The site on this target, a GIY-YIG domain-containing protein from Atribacterota, posed a mixed chemical problem. Charged and polar groups, which are costly to bury without a partner, lay close to prolines, glycines and aromatic rings, and one antibody Fv had to accommodate both kinds of surface. All structures and outcomes here came from computational prediction, and no binding was measured.

Target sequence: MSTYLLFLKLPKITNIPVGKLGQFSFPAGQYIYVGRAKKNLETRLERHQRKNKTLHWHIDYLLHYAKLEKIITYDGNDECGLAKHLAFQPGITAPVSKFGSSDCSCGSHLFHLNGSHSSLGLPPGYTIFFNS

Starting Fv: VH: DVQLQESGPSLVKPSQTLSLTCSVTGDSISSGYWSWIRKFPGNRLEYMGYVSSSGSTFYNPSLKSRISITRDTSKNQYYLDLNSVTTEDTATYYCANEYGLYWGQGTLVTVSA VL: DIVLTQSPATLSVTPGNSVSLSCRASQSIETNLHWYQQKSHESPRLLIKYASTSVSGIPSRFRGRGRGTRFRLSINSVETEDFGMYFCQQASGSTVTFGGGTKLEIK

Predicted complex (target, then binder):
């Protein structure tokens, strides 16, 4: 069981239909998505890097428009803990309630960074899987 | 409303294992990051490591061969084991959530023959 | 590791006066710097998170600023309960590190 962060860039404000959640207006800028992989972490992360795929998860809809710039991983299932950690940081918002969080009581697993000056605190002990 | 309290021996002999317990009330250790931090004589603070909500750990590299942080979610407690102690491990030991958002009261552990 | 250097080591002040404490990082940590106060026989208490963000329940006389490598904690009109140790902390490197502290004492 592994937890990962996807770092995305959305170049302009975009209206995106997100599966059953509905249609939302996504501001331009940087996004962070918290996900987990029960098994086959590398296969899951390689799938997130592909453009041509069947849309299954909420993040797939955003990845159609946004550029995936970085992936980091942690051992273990810390999905909700990481989401809570990110949610408390200044300059970070959660534009879509319950995004990617259907399996837990977290409010959202997708975060938007306001402005280019936002800093991000991350728990130590991660591995960089991909960095473009 | 979150409270953390350290417990364990105040005196440990060199070469033994220092073992401490942190008891948590007001929040569940099944969520978040739960840390050990120590303060040496002379007011130097050292981050020792954490155990996460999943039981995954991170250890300060300077301690990696000697430290173990574990938990018992049914008791809402987490633990520090520091092996092969020397007098240089004499410090006040704190448990803390996250990286120091809330701290326990601290417990002085003296390593002496 | 990222080294945090605090200065001065000791700062003597008369209550009612204002002070500024310095923390310098060996490489950029953006705004990932936190300030703690520790009074004698007490646990550390978080004062400022992420360089400048106020913490609920902390008096407004405590203010933080900085970005990159240079950070300051200001205490306007120091009160007698403010004397003690002040530490900076960062968590953006390979591990969490603390500065060596500044002792704020009565002049």
């Amino acid at each position: 069981m592994s937890t990962y962060l996807l770092f995305l860039k959305l170049p302009k404000i975009t209206n995106i239909p997100v599966g059953k959640l509905g249609q939302f207006s996504f501001p331009a800028g940087q996004y962070i998505y918290v996900g987990r992989a029960k098994k086959n972490l590398e296969t899951r992360l390689e799938r997130h890097q592909r453009k041509n795929k069947t849309l299954h998860w909420h993040i797939d809809y955003l990845l159609h428009y946004a550029k995936l710039e970085k992936i980091i991983t942690y051992d273990g299932n810390d999905e909700c803990g990481l989401a809570k950690h990110l949610a408390f940081q200044p300059g970070i918002t959660a534009p879509v309630s319950k995004f990617g969080s259907s399996d837990c009581s977290c409010g959202s697993h997708l975060f938007h960074l306001n402005g280019s000056h936002s800093s991000l605190g991350l728990p130590p002990g991660y591995t960089i899987f991909f960095n473009s | 409303d979150v409270q953390l309290q350290e417990s364990g021996p105040s005196l440990v002999k060199p070469s033994q294992t220092l073992s401490l317990t942190c008891s948590v009330t007001g929040d569940s250790i099944s969520s978040g990051y739960w840390s050990w931090i120590r303060k040496f004589p002379g007011n130097r603070l050292e981050y020792m490591g954490y155990v996460s909500s999943s039981g995954s750990t991170f250890y300060n590299p300077s301690l990696k061969s000697r430290i173990s942080i574990t938990r018992d979610t049914s008791k809402n407690q987490y633990y520090l084991d520091l092996n092969s102690v020397t007098t240089e491990d004499t410090a006040t030991y704190y448990c803390a959530n996250e990286y120091g958002l809330y701290w326990g009261q601290g417990t002085l552990v003296t390593v002496s023959a | 590791d990222i080294v945090l250097t605090q200065s001065p080591a000791t700062l003597s002040v008369t209550p009612g006066n204002s002070v500024s404490l310095s923390c310098r990082a060996s490489q950029s940590i953006e705004t990932n710097l936190h300030w703690y106060q520790q009074k004698s026989h007490e646990s550390p208490r978080l004062l400022i998170k992420y360089a400048s963000t106020s913490v609920s329940g902390i008096p407004s006389r405590f203010r933080g600023r900085g970005r990159g490598t240079r950070f300051r904690l200001s205490i306007n009109s120091v009160e007698t309960e403010d004397f003690g140790m002040y530490f900076c902390q960062q968590a953006s490197g390979s591990t969490v590190t603390f500065g060596g502290g500044t002792k704020l004492e009565i002049k």

Binder residues carry H: for the heavy chain or L: for the light chain, and target residues have no prefix. Numbering runs sequentially along each chain rather than following an antibody scheme. Each round was built on and compared with the current lead, initially the starting Fv.

## Round 1: H:Y33I

With H:Y33I, predicted affinity fell sharply. In CDR-H1, H:Tyr33 had rested against the target's helical Gly81 and loop residue Pro123. The isoleucine variant could not be placed reliably, so its contacts were unknown. Glycine leaves the backbone exposed, and a flat ring probably covered it better than a short, branched side chain could.

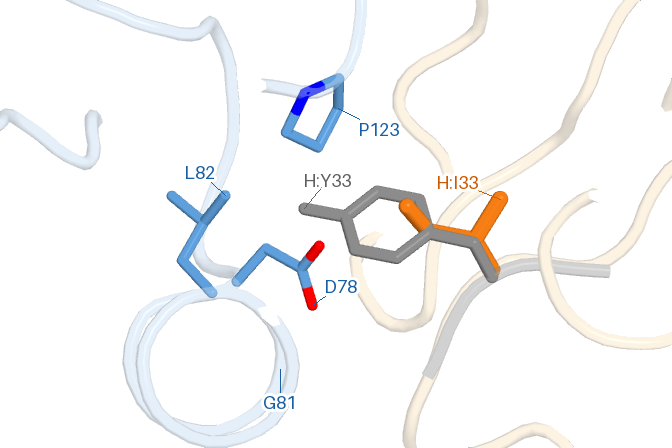
H:Y33I near Asp78, Gly81, Leu82 and Pro123, with the old side chain gray, the new one orange and target residues blue. These views use one predicted model apiece and draw its polar contacts as dashes; the text goes by what most predictions agree on, which may be fewer bonds.

## Round 2: L:T31K

The predicted verdict on L:T31K was essentially unchanged binding. Threonine in CDR-L1 had hydrogen-bonded to Ser119, whereas lysine only grazed it. That bond apparently mattered little, and the lead kept threonine.

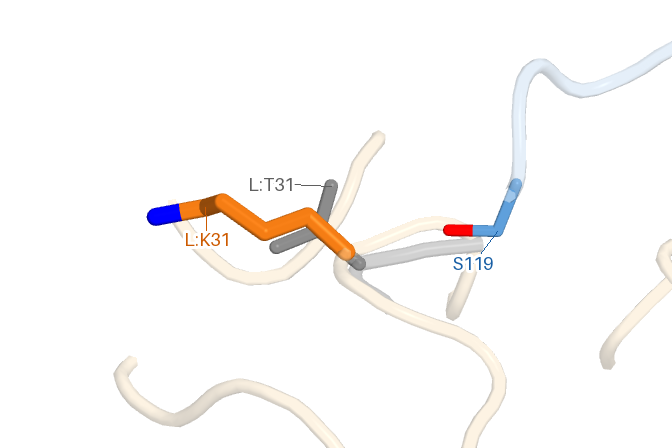
L:T31K beside Ser119.

## Round 3: H:S52Q

The short version for H:S52Q: no real change in predicted binding. This CDR-H2 serine had hydrogen-bonded to Asp78. Glutamine leaned against the aspartate instead, and H:Ser54 also lost a bond to it. The new packing may have offset those losses, but the change was not kept.

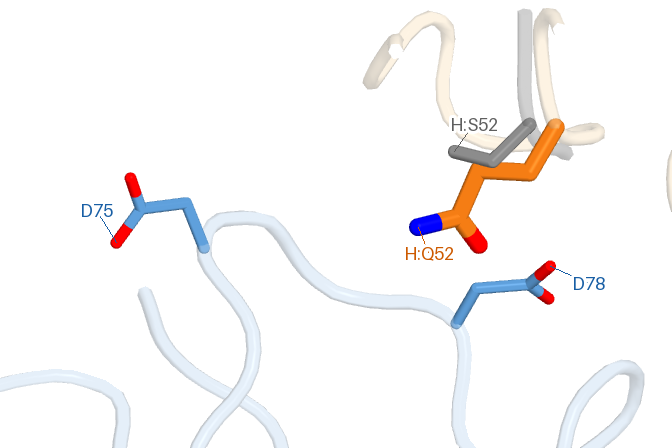
H:S52Q with Asp75 and Asp78.

## Round 4: H:S53H + H:S54N

The H:S53H + H:S54N pair was predicted to hurt binding badly. Both CDR-H2 serines had hydrogen-bonded to Asp78, and H:Ser54 also packed against Asn77 and bonded to its backbone. No dependable arrangement emerged for the variant. Larger side chains may have disturbed this polar cluster, though neither change could be blamed individually.

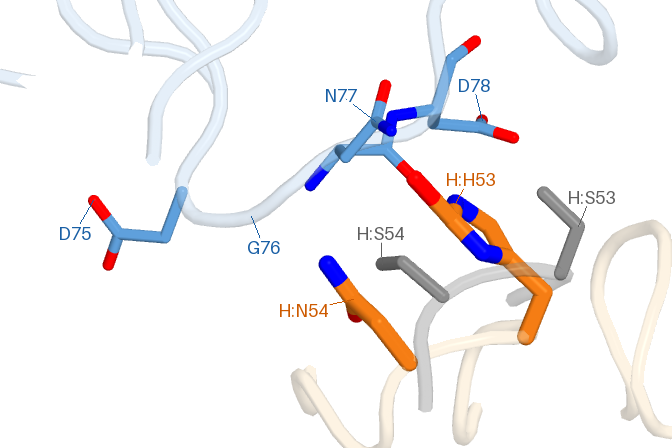
H:S53H + H:S54N by Asp75, Gly76, Asn77 and Asp78.

## Round 5: H:Y33L

When the binder carried H:Y33L, its modelled affinity dropped steeply. As with isoleucine, tyrosine's contacts with Gly81 and Pro123 gave way to an uncertain placement. Hydrophobicity alone seemed insufficient here, which pointed to the ring's shape.

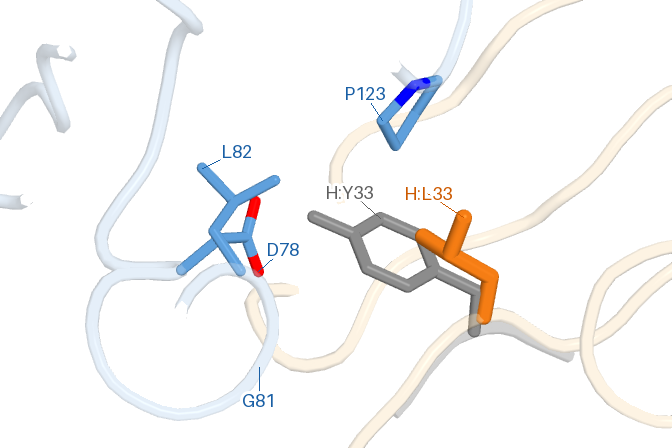
H:Y33L near Gly81, Leu82 and Pro123.

## Round 6: H:S54H + H:E98S

For H:S54H + H:E98S, the computed verdict was much the same binding. H:His54 preserved the packing and backbone bond with Asn77 but lost both bonds to Asp78. In CDR-H3, H:Ser98 hydrogen-bonded to His85, which glutamate had hardly reached. H:Tyr33 added contacts with Asp78 and Leu82, and L:Glu30 with Ser118. Gains and losses may have cancelled, and neither change was adopted.

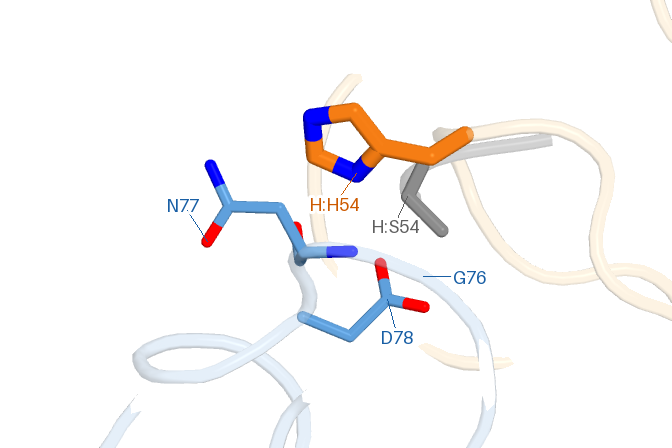
H:S54H beside Gly76, Asn77 and Asp78.

## Round 7: H:S54L

In short, H:S54L meant far worse predicted binding. Serine had engaged Asn77 and Asp78, while leucine left no trustworthy model of the complex. Since histidine had been tolerated in round 6, albeit with a second change, size was probably not the whole problem. Leucine's side chain cannot hydrogen-bond, a plausible handicap against this polar loop.

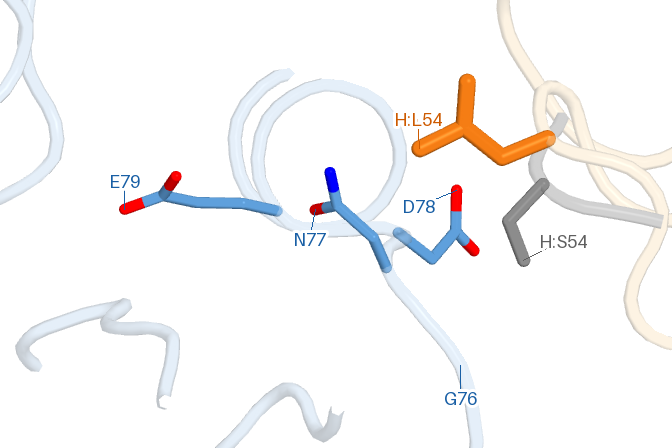
H:S54L near Asn77, Asp78 and Glu79.

## Round 8: H:E98Y

The H:E98Y change helped predicted binding. Where glutamate had merely brushed His85, tyrosine packed against His85, Pro123 and Pro124, and H:Ser53 gained a backbone hydrogen bond to Asp78. Aromatic faces pair well with histidine and proline rings, so tyrosine probably filled underused space between the target's helix and proline loop. This design became the current lead.

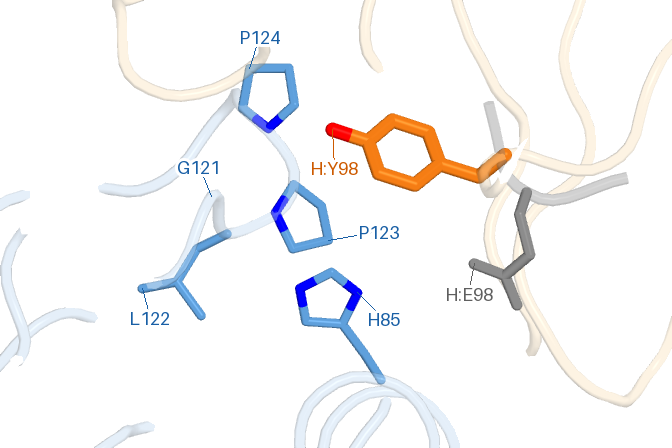
H:E98Y with His85, Pro123 and Pro124.

## Round 9: L:N32F

With L:N32F, expected affinity held steady. The CDR-L1 asparagine had begun with backbone hydrogen bonds to the target, but in the current lead it only skimmed Ser119, Leu120 and Gly121. Phenylalanine settled against Gly121, apparently adding little, and was not retained.

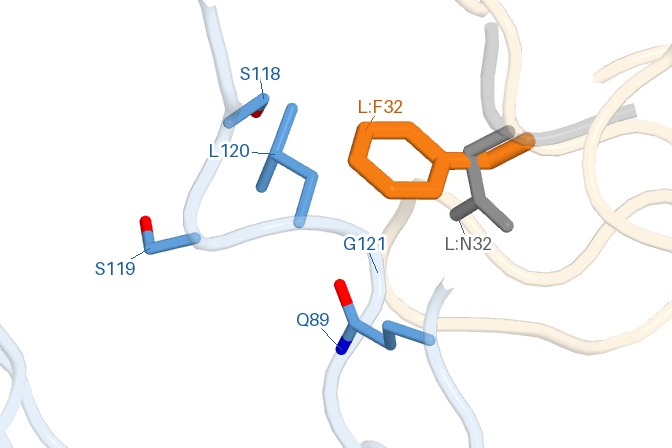
L:N32F beside Ser119, Leu120 and Gly121.

## Round 10: H:Y99S

The modelled verdict on H:Y99S was improved binding. This CDR-H3 tyrosine had packed against His85 and Phe88 and hydrogen-bonded to the His85 backbone. Serine kept only the Phe88 contact, so the contacts did not explain the gain. One possibility was that a smaller residue eased crowding beside H:Tyr98. The change joined the current lead.

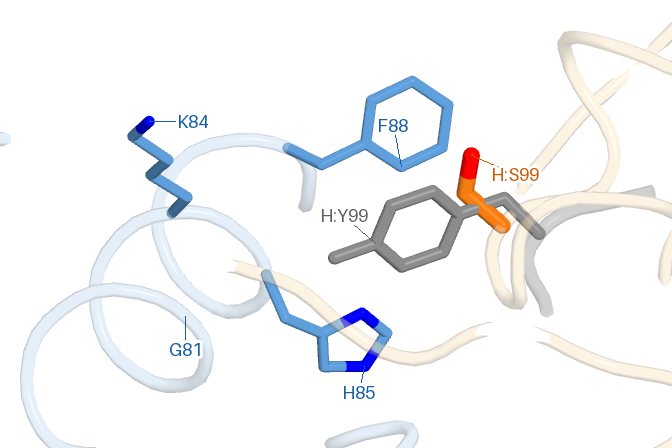
H:Y99S near Lys84, His85 and Phe88.

## Round 11: H:F58Y + L:T31N

The short version for H:F58Y + L:T31N: binding was predicted to weaken. Position H:58, in CDR-H2, still packed against Pro124, and L:31 remained marginal at Ser119. Elsewhere, H:Tyr33 reached Asp78, L:Glu30 bonded to the Ser119 backbone, and L:Tyr50 bonded to Gln89. These additions left the decline unexplained, and both changes were dropped.

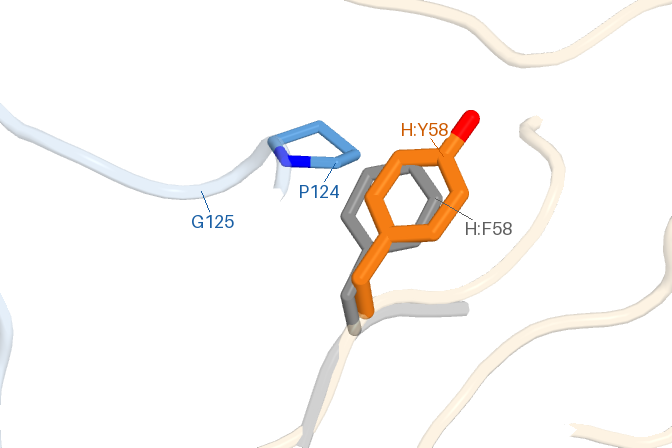
H:F58Y with Pro124 and Gly125.

## Round 12: H:F58L

The H:F58L change greatly weakened predicted binding. Leucine still met Pro124 and H:Tyr33 gained contact with Asp78, but H:Tyr50 lost its packing against Pro124, as did L:Glu30 against Ser119. Phenylalanine may have helped hold its neighbors in place around the proline, something leucine did less well.

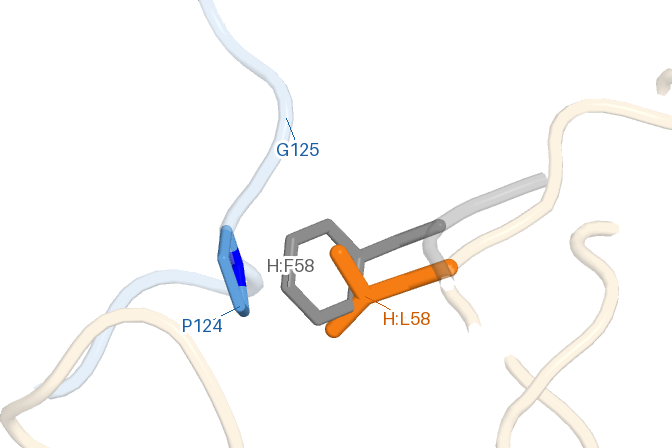
H:F58L beside Pro124 and Gly125.

## Round 13: H:Y33N + L:S94T

Once the binder carried H:Y33N + L:S94T, computed affinity fell a long way. H:Tyr33 had covered Gly81, Leu82 and Pro123, whereas asparagine scarcely reached Asp78 and Pro123. In CDR-L3, serine and threonine alike just grazed Pro124. New contacts from H:Phe58 to Gly125 and L:Asn32 to Gly121 did not compensate. Rounds 1 and 5 made the missing ring the likelier cause, although this pair did not isolate it.

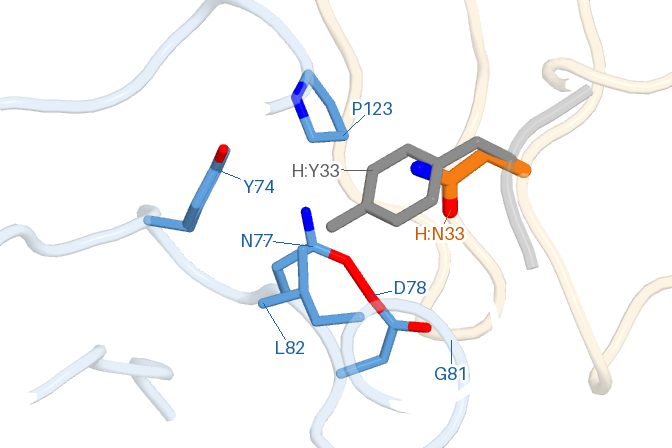
H:Y33N near Asp78, Gly81, Leu82 and Pro123.

## Round 14: H:Y33F + H:S52T

The verdict on H:Y33F + H:S52T was better predicted binding. Phenylalanine preserved the packing against Gly81, Leu82 and Pro123, suggesting that tyrosine's hydroxyl was dispensable. Threonine kept serine's hydrogen bond to Asp78 and also packed against it, although H:Ser53 lost a bond there. Either change or both could have supplied the benefit, and both entered the current lead.

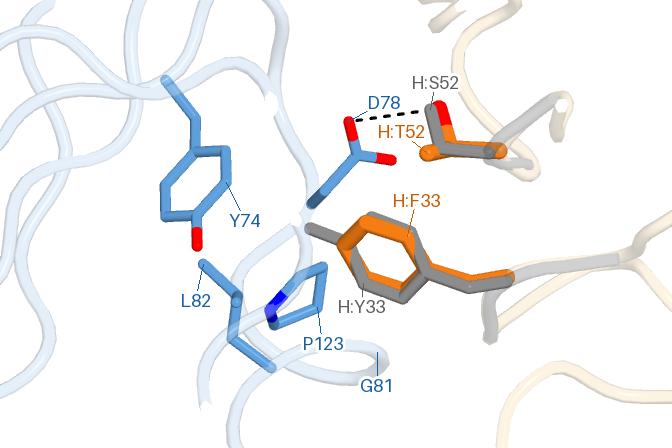
H:Y33F + H:S52T with Asp78, Gly81, Leu82 and Pro123.

## Round 15: H:F33Y + L:G93E

In brief, H:F33Y + L:G93E meant worse predicted binding. The restored tyrosine met Gly81 and Pro123 but missed Leu82. In CDR-L3, glycine had lightly touched Pro124, and glutamate lightly touched Pro124 and Tyr126. Poorer packing, an added charge or the loss of glycine's flexibility could each have contributed, so this did not prove phenylalanine superior. The lead stood.

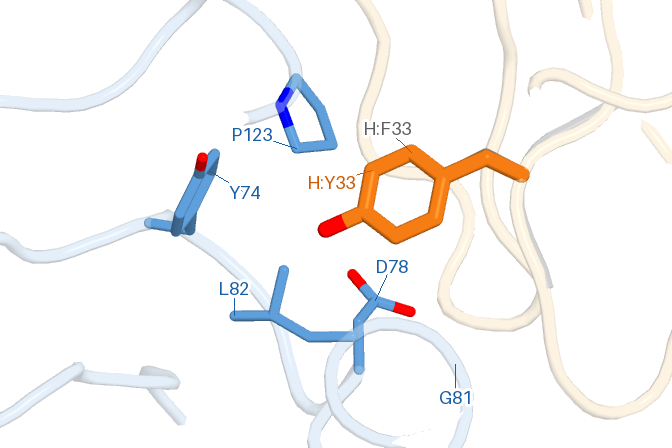
H:F33Y near Gly81, Leu82 and Pro123.

## Round 16: L:E30H

The L:E30H change was roughly neutral for modelled binding. This CDR-L1 glutamate had rested against Ser119, and histidine extended the contact to Ser118. Neither the negative charge nor the extra contact seemed important, and glutamate stayed.

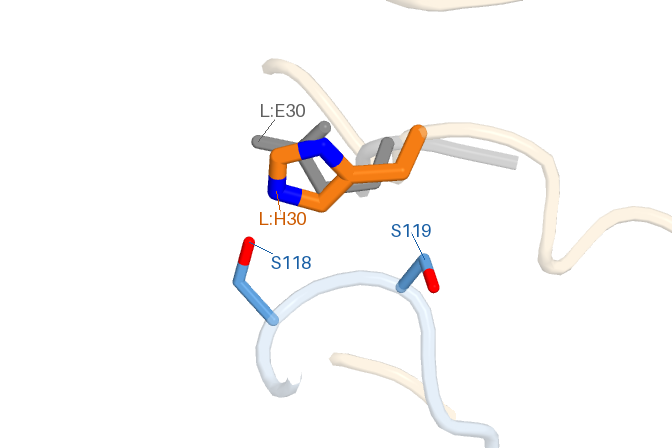
L:E30H beside Ser118 and Ser119.

## Round 17: L:T31A + L:S94D

With L:T31A + L:S94D, predicted affinity stayed about level. Alanine gave up threonine's faint contact with Ser119, while aspartate, like serine, only brushed Pro124. Both positions appeared peripheral, and neither change was carried forward.

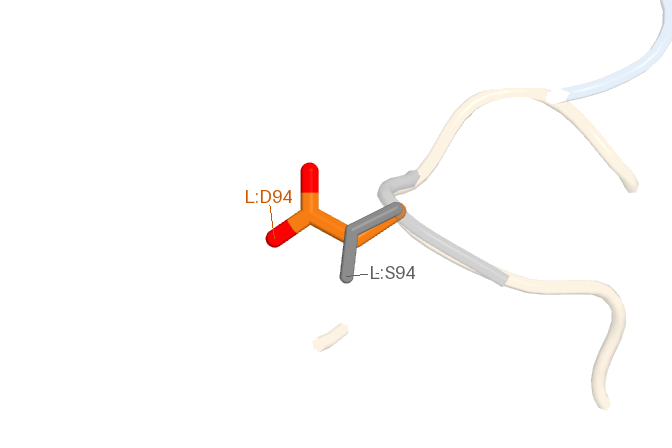
L:S94D, with no target residue close enough to be drawn.

## The final design

The best design was the round 14 lead, carrying H:Y33F + H:S52T + H:E98Y + H:Y99S. It was predicted to bind far better than the starting Fv, with a confidently modelled interface.

Final Fv: VH: DVQLQESGPSLVKPSQTLSLTCSVTGDSISSGFWSWIRKFPGNRLEYMGYVTSSGSTFYNPSLKSRISITRDTSKNQYYLDLNSVTTEDTATYYCANYSGLYWGQGTLVTVSA VL: DIVLTQSPATLSVTPGNSVSLSCRASQSIETNLHWYQQKSHESPRLLIKYASTSVSGIPSRFRGRGRGTRFRLSINSVETEDFGMYFCQQASGSTVTFGGGTKLEIK

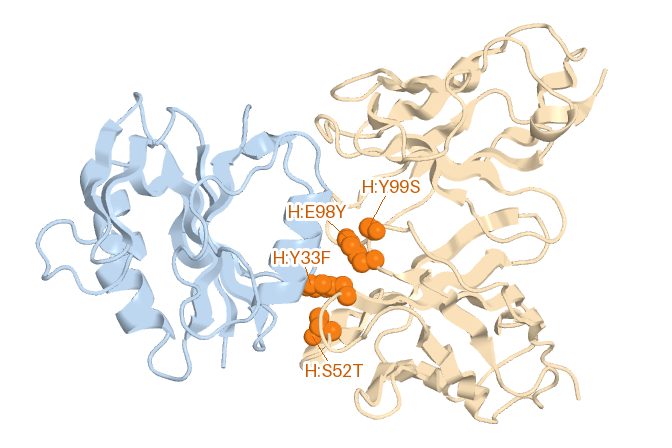
The whole final complex, with the target pale blue, the binder pale orange and side chains that differ from the start as orange spheres.

## What this target wants

Above all, the predictions favored aromatic rings around Pro123 and Pro124. H:Phe33 covered Gly81, Leu82 and Pro123, H:Tyr98 spanned His85 and both prolines, and H:Phe58 met Pro124. H:Tyr50, never varied, packed against both prolines and bonded to the Pro124 backbone.

At Asp75, Asn77 and Asp78, the favored designs used small hydroxyl side chains: H:Thr52, H:Ser54 and H:Ser56. Serine was also preferred to tyrosine at H:99, beside Phe88. Untested positions completed the modelled interface. H:Asp27 formed a salt bridge and H:Ser31 a hydrogen bond with Lys84, while H:Leu101, L:Lys49, L:Tyr50 and L:Thr53 covered the stretch from Phe88 to Pro90.

The predictions argued against giving up the ring at H:33 or H:58, placing leucine at H:54, or enlarging H:53 and H:54 together to histidine and asparagine. Light-chain changes near Ser118 to Gly121 brought no predicted gain, and added contacts alone were no guarantee of one.